An arginine stands among leucines on a largely helical patch of QueD, a queuosine biosynthesis protein from Sphingomonas and the target of this nanobody. All structures and binding effects here are computed, and only experiments could confirm them.

Target sequence: MRVMVCGSFTATHSCVEGHPHQHEWHVTAWFDALARADARLHRAALDTLLARLDGTTLPADADWNEDIAKQIGLLCNCVKVRVWRQADRLGCEWRPPCSTASS

Starting nanobody: EVQLQESGGGLVQAGGSLRLSCAASGRTPWLDSMGWFRQAPGKEREFVAEIKLIVGPTYYADSVKGRFTISRDNAKNTVYLQMNSLKPEDTAVYYCAARLVSNLSKRYWGQGTQVTVSS

A model of the two together, with the target as the first chain:
């Protein structure tokens, strides 16, 4: 069973030599869950990470939608992450890489 | 880049307790894990404890299970090592370590804090 958890955070990134730009990222994360109690744990994990991001300045080499989605997915053990910037109408999805071991 | 600053080391009698702290700065939103290693004179650096900062378990070396507890305060980007029932063999320099989610094969290290347990 997959569960979906949503949240958002606002952070600043500096484009090269440009003014700092504050953006709101909307995050949707999907998790594999065995029971409804798992959904609360997954929500808590996402909320913890988004609270750490909120109000911060993101590193310039890790502030692209792709980087944000990937890192959220890895940190929270998501099966899928979508990030969306409504003001720009831009976003991306991330999924963990498939295991294709050659053995 | 991640910078780590340990504190809380010192001299303590056997059976006593001590709490170490490690504060992280830099790319802290993307930290995967933080933990502690120790190095006694003439020995290799050995694992003590590790905690996943968002989701995941805590890990302990067998020699410290039941006596040491690792915990975190994500709001302060800080982890703690509560060391109870200290023994002389716990005497070592204790190093904080951290890993970024982007490269789990690299550890960032603090400068270490001395813990000395006297009989």
């Amino acid at each position: 069973m997959r569960v979906m958890v949503c949240g958002s955070f606002t952070a600043t990134h500096s484009c090269v030599e440009g003014h700092p730009h504050q953006h709101e990222w909307h995050v949707t994360a999907w998790f594999d869950a065995l029971a409804r109690a798992d959904a609360r744990l997954h929500r808590a994990a996402l909320d913890t990470l988004l609270a750490r991001l909120d109000g911060t300045t993101l590193p310039a080499d890790a502030d692209w939608n792709e980087d944000i989605a990937k890192q959220i997915g890895l940190l929270c053990n998501c099966v899928k992450v979508r990030v969306w910037r409504q003001a720009d109408r831009l976003g991306c999805e991330w999924r963990p890489p498939c295991s294709t071991a050659s053995s | 880049e991640v910078q780590l600053q340990e504190s809380g080391g010192g001299l303590v009698q056997a059976g006593g307790s001590l709490r170490l702290s490690c504060a992280a700065s830099g790319r802290t939103p993307w930290l995967d894990s933080m933990g502690w290693f120790r190095q006694a004179p003439g020995k290799e650096r050995e694992f003590v404890a590790e905690i996943k900062l968002i989701v995941g378990p805590t890990y302990y070396a067998d020699s410290v299970k039941g006596r040491f507890t690792i915990s975190r305060d994500n709001a302060k980007n800080t982890v703690y090592l509560q060391m109870n029932s200290l023994k002389p063999e716990d005497t070592a320099v204790y190093y904080c370590a951290a890993r970024l989610v982007s490269n789990l094969s690299k550890r960032y290290w603090g400068q270490g804090t001395q813990v000395t347990v006297s009989s």

Numbering runs sequentially along each chain, without an antibody scheme. Every mutation is in the nanobody, and each variant is compared with the parent sequence, the best design so far.

## Position 32

What does a longer acid in CDR1 do? D32E leaves predicted affinity about the same, so it is not kept. The glutamate rests against target L75, which the aspartate only grazes, but nanobody N74 loses touch with target T48.

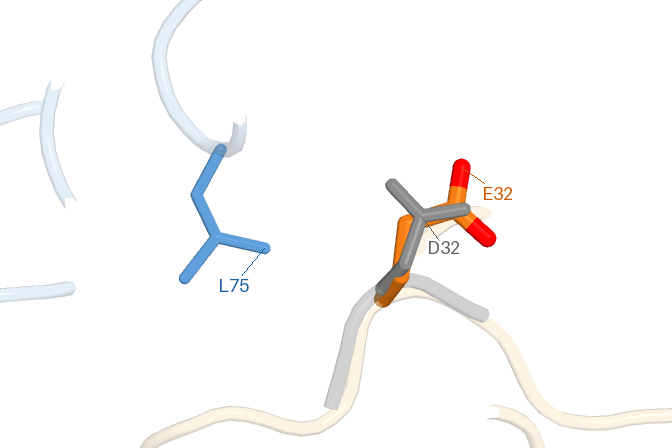
D32E beside target L75, with the old side chain gray, the new one orange and target residues blue. Here and below, any dashes link polar atoms that lie close in one sampled model; the text follows the consensus of the predictions, so the two can differ.

## Tryptophan at 54

Is there room for a double ring in CDR2? I54W is probably disfavored by the calculation. The isoleucine nestles among target A45, L49, R52, L75 and C76, while the tryptophan variant has no reliable placement. This mostly nonpolar hollow may be selective about shape.

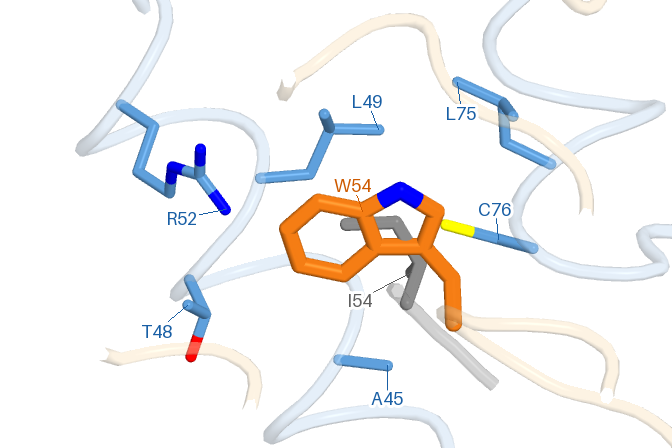
I54W with target A45, T48, L49, R52, L75 and C76.

## Histidine at 30

Can a smaller ring serve in CDR1? With W30H, predicted affinity is far lower. The tryptophan lies against target L53, I68, Q71, I72 and L75, and the variant cannot be placed with confidence. Histidine presumably offers too little nonpolar surface for this patch.

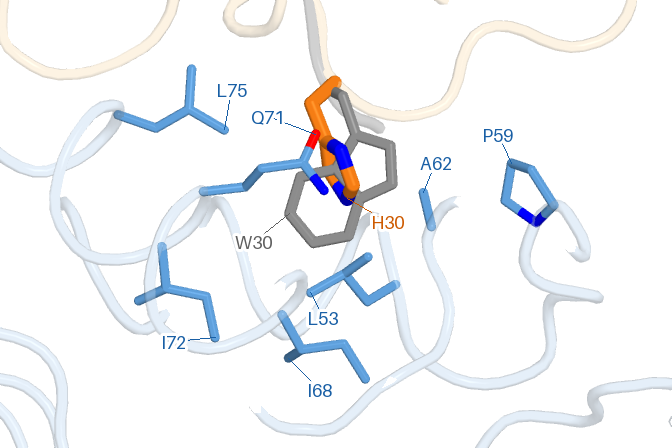
W30H, laid onto the parent's pose, with target L53, P59, A62, I68, Q71, I72 and L75.

## Position 53

How does an aromatic residue fare at the edge of the interface? L53Y comes out behind in the prediction. The nanobody's leucine only brushes target R52, and the variant's binding mode is uncertain, so the contacts do not explain the loss.

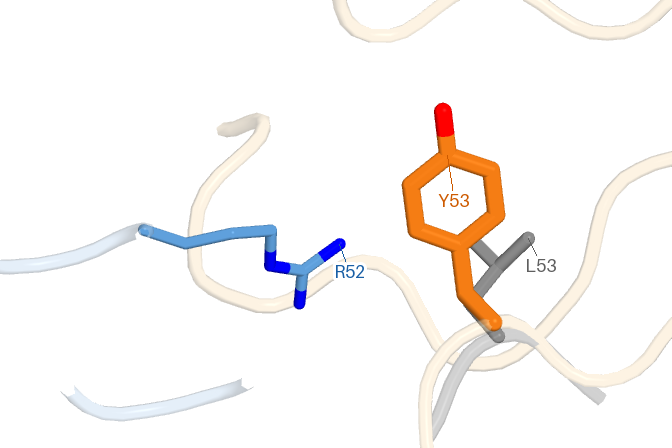
L53Y near target R52.

## Positions 27 and 101

What about new rings in both CDR1 and CDR3? R27Y with V101W is strongly disfavored by the calculation, and no dependable pose emerges. In the parent, nanobody R27 touches target P59 and forms a salt bridge with D61, while V101 meets target Q71, L74 and L75. Lost charge pairing or crowding could each contribute.

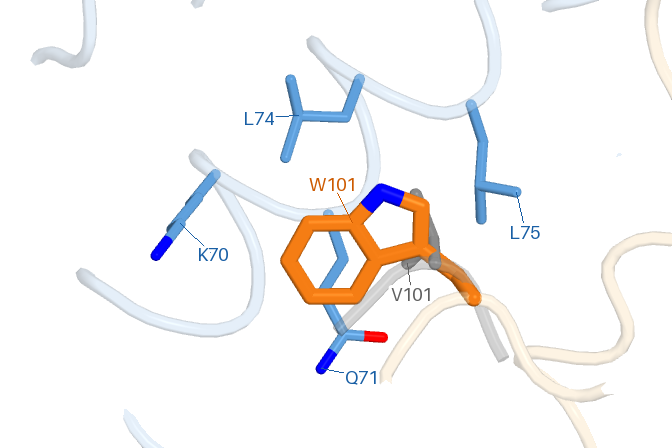
V101W with target K70, Q71, L74 and L75.

## Methionine at 54

Does a flexible nonpolar chain suit the hollow? Predicted affinity is much lower for I54M. The isoleucine's fit between target L49, L75 and their neighbors gives way to an unresolved pose. Greasiness alone seems insufficient, and the compact branched shape may matter.

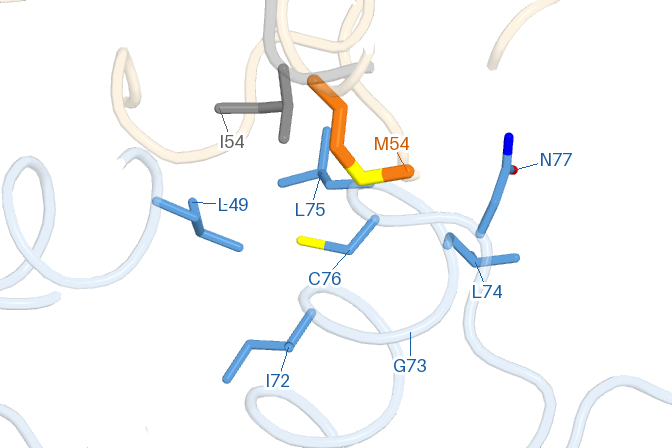
I54M, laid onto the parent's pose, with target L49 and I72 through N77.

## Positions 27 and 57

What happens when one loop gains a proline and another loses one? R27P with P57V comes out ahead in the prediction and becomes the parent sequence. Neither new residue holds a steady target contact, and the salt bridge to target D61 disappears.

Nearby, nanobody P29 now meets target P59, D32 meets target L75, and L31 replaces T28 in making a backbone hydrogen bond with target R52. CDR1 may be settling into a better fit, though neither mutation can be credited alone.

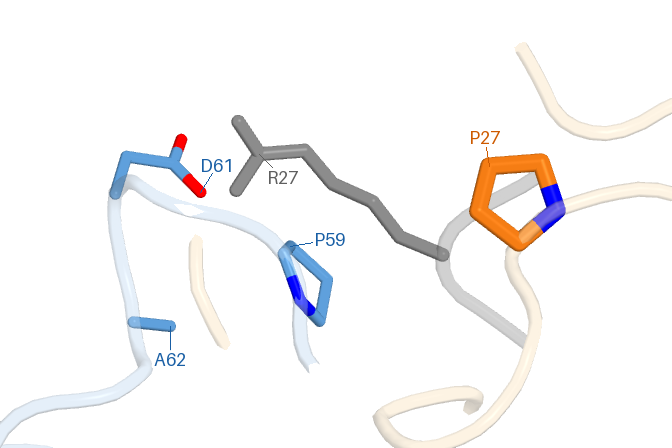
R27P with target P59, D61 and A62.

## Positions 30 and 102

How do valine in CDR1 and an acid in CDR3 fare together? W30V with S102D falls far behind in the prediction, without a trustworthy pose. The parent's W30 now also reaches target P59 and A62, a broad surface that valine is unlikely to cover. Nanobody S102 only skims target Q71.

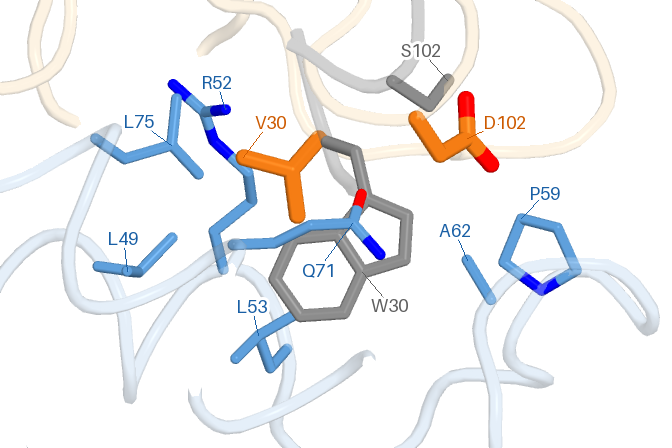
W30V and S102D, laid onto the parent's pose, with target L49, R52, L53, P59, A62, Q71 and L75.

## Position 102 alone

What does that acid do by itself? S102D leaves predicted affinity essentially unchanged and is not retained. The aspartate sits near the like charge of target D61, and nanobody W30 loses contact with target I72, at little apparent cost. This points to W30V as the main cause of the preceding loss.

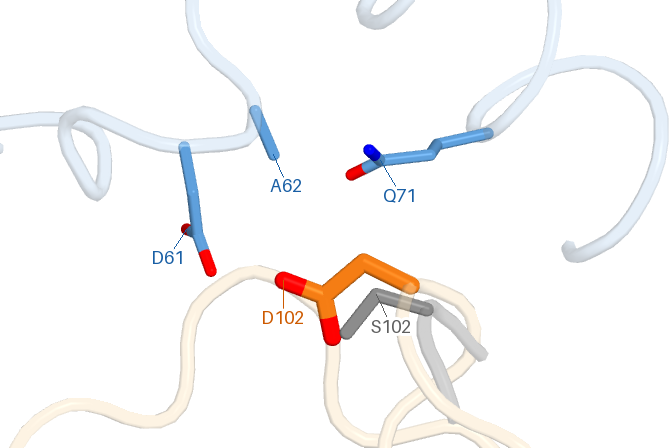
S102D with target D61, A62 and Q71.

## Positions 28 and 31

Can CDR1 take a ring and an acid near the target's arginine? T28Y with L31D has lower predicted affinity and no well-defined pose. In the parent, T28 scarcely reaches target R52, while L31 makes a backbone hydrogen bond with it. Either mutation might disturb the loop shape supporting that bond.

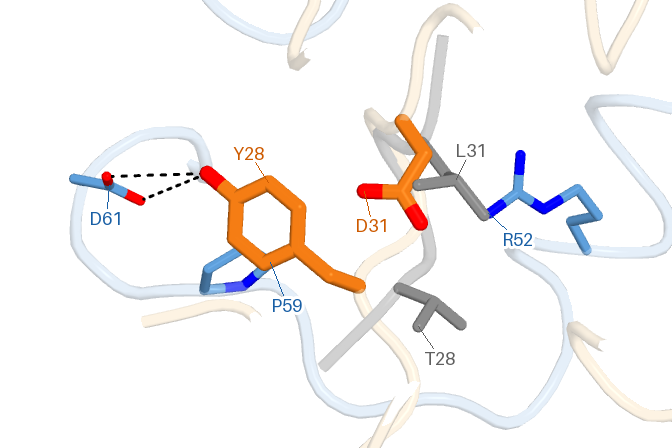
T28Y and L31D with target R52, P59 and D61.

## Leucine at 28

Does a nonpolar side chain matter here? T28L comes out about level in the prediction, and the parent stays. The threonine's faint contact with target R52 goes, and the leucine finds no lasting partner, suggesting that this side chain contributes little.

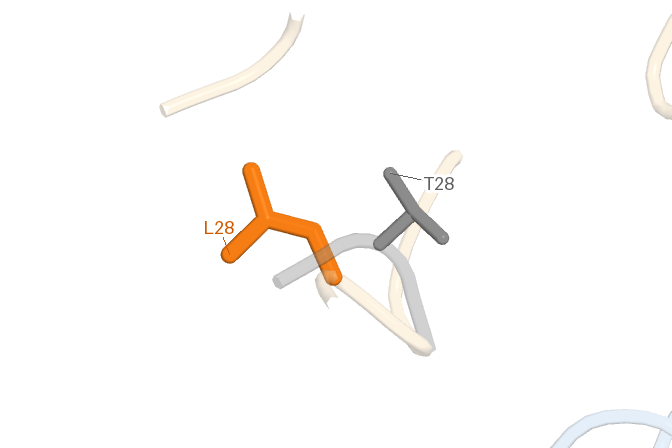
T28L, with no target residue close enough to draw.

## Histidine at 54

How does a polar ring suit the CDR2 hollow? The calculation strongly disfavors I54H, and the variant has no convincing placement. Flat, polar histidine probably cannot reproduce the isoleucine's fit against target A45, L49, R52, L75 and C76.

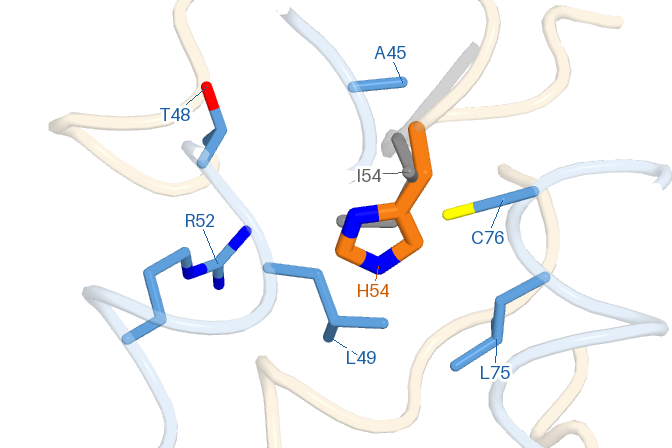
I54H with target A45, T48, L49, R52, L75 and C76.

## Position 52

Are two positive side chains interchangeable in CDR2? K52R gives higher predicted affinity and is carried forward. The lysine has no steady target contact, whereas the nanobody's new arginine hydrogen bonds to target N77 and the backbone of target L74 and L75. Its forked tip offers several donors, which likely suits the carbonyls exposed at this helix end. Nanobody W30 loses its contact with target I72.

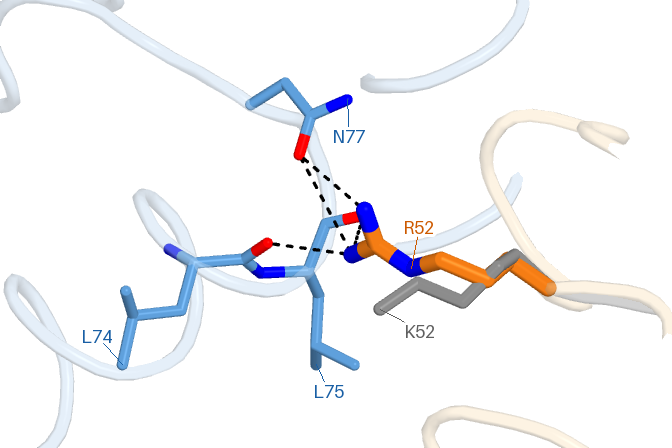
K52R with target L74, L75 and N77.

## Positions 31 and 54

What follows from reshaping two nonpolar residues? L31I with I54F drops far behind in the prediction. Position 31 loses its backbone hydrogen bond to target R52 and only grazes target L75. The phenylalanine still meets target T48, L49, R52 and L75, but misses A45 and C76.

Nanobody P29 also loses its bond to target R52, and W30 slips off target I68. A new hydrogen bond from nanobody N77 to target R52 apparently cannot compensate. The two mutations' shares remain unknown.

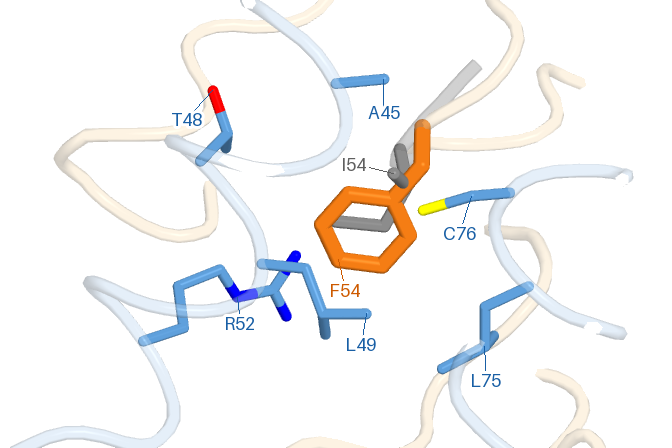
I54F with target A45, T48, L49, R52, L75 and C76.

## Positions 54 and 102

Will smaller residues do in CDR2 and CDR3? For I54T with S102G, predicted affinity is far lower and the pose is unsettled. Threonine keeps the branch but brings a hydroxyl where isoleucine meets target L49 and L75. That seems likelier to matter than serine's slight touch on target Q71, although glycine could also loosen CDR3.

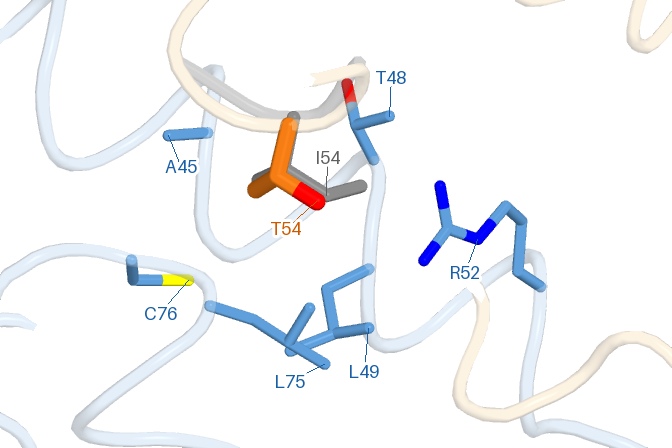
I54T with target A45, T48, L49, R52, L75 and C76.

## Position 29

What does removing a proline ring from CDR1 do? P29A is favored by the calculation and is kept. Alanine gives up contact with target L58 but retains both the contact with P59 and the backbone hydrogen bond to R52. Nanobody T28 regains its own backbone bond to that arginine, perhaps because the loop is freer to adjust.

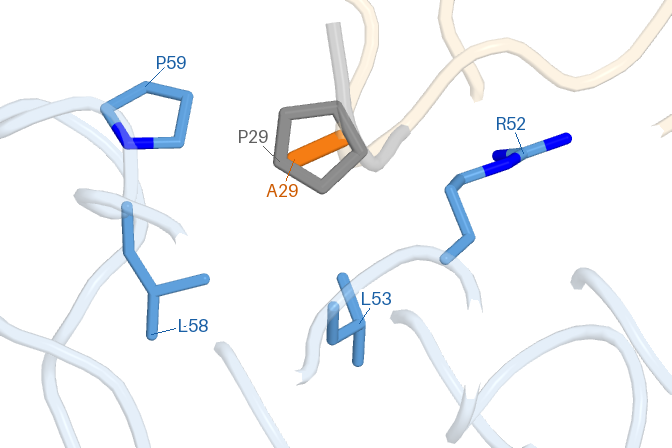
P29A with target R52, L53, L58 and P59.

## What the target wants

The best design overall carries R27P, P29A, K52R and P57V. Its predicted affinity is far higher than the starting nanobody's, and its modelled interface is moderately confident.

Final nanobody: EVQLQESGGGLVQAGGSLRLSCAASGPTAWLDSMGWFRQAPGKEREFVAEIRLIVGVTYYADSVKGRFTISRDNAKNTVYLQMNSLKPEDTAVYYCAARLVSNLSKRYWGQGTQVTVSS

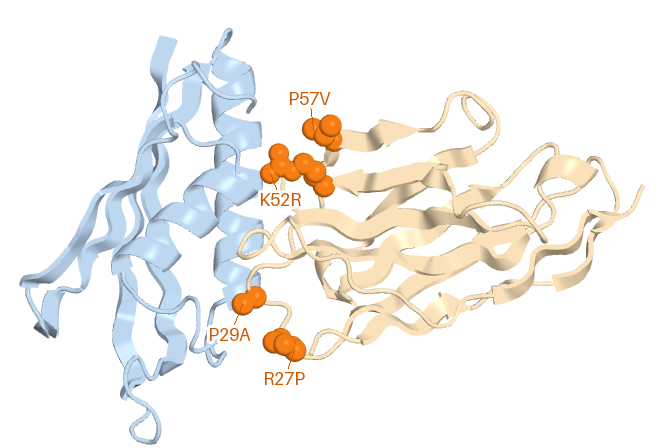
The final complex, with the target pale blue, the nanobody pale orange and side chains that differ from the start as orange spheres.

The predictions favor two nonpolar anchors on the nanobody: a broad tryptophan at 30, spanning target L53, P59, A62, I68, Q71 and L75, and a branched isoleucine at 54, in the hollow around target L49 and C76. Nanobody D32, V55 and V101 add packing around target L74 to C76.

They also favor arginine at nanobody position 52, bonding to the target's helix end, and a CDR1 shape, with alanine at 29, that presents the backbone of residues 28, 29 and 31 to target R52. The salt bridge to target D61 appears dispensable, and the single mutations tried at 28, 32 and 102 make little difference.

The calculations argue against shrinking W30, replacing I54 with a ring, a flexible chain or a polar group, and placing tyrosine at nanobody position 53. Changes at 31 and 101 deserve caution, though each is tested only alongside another mutation.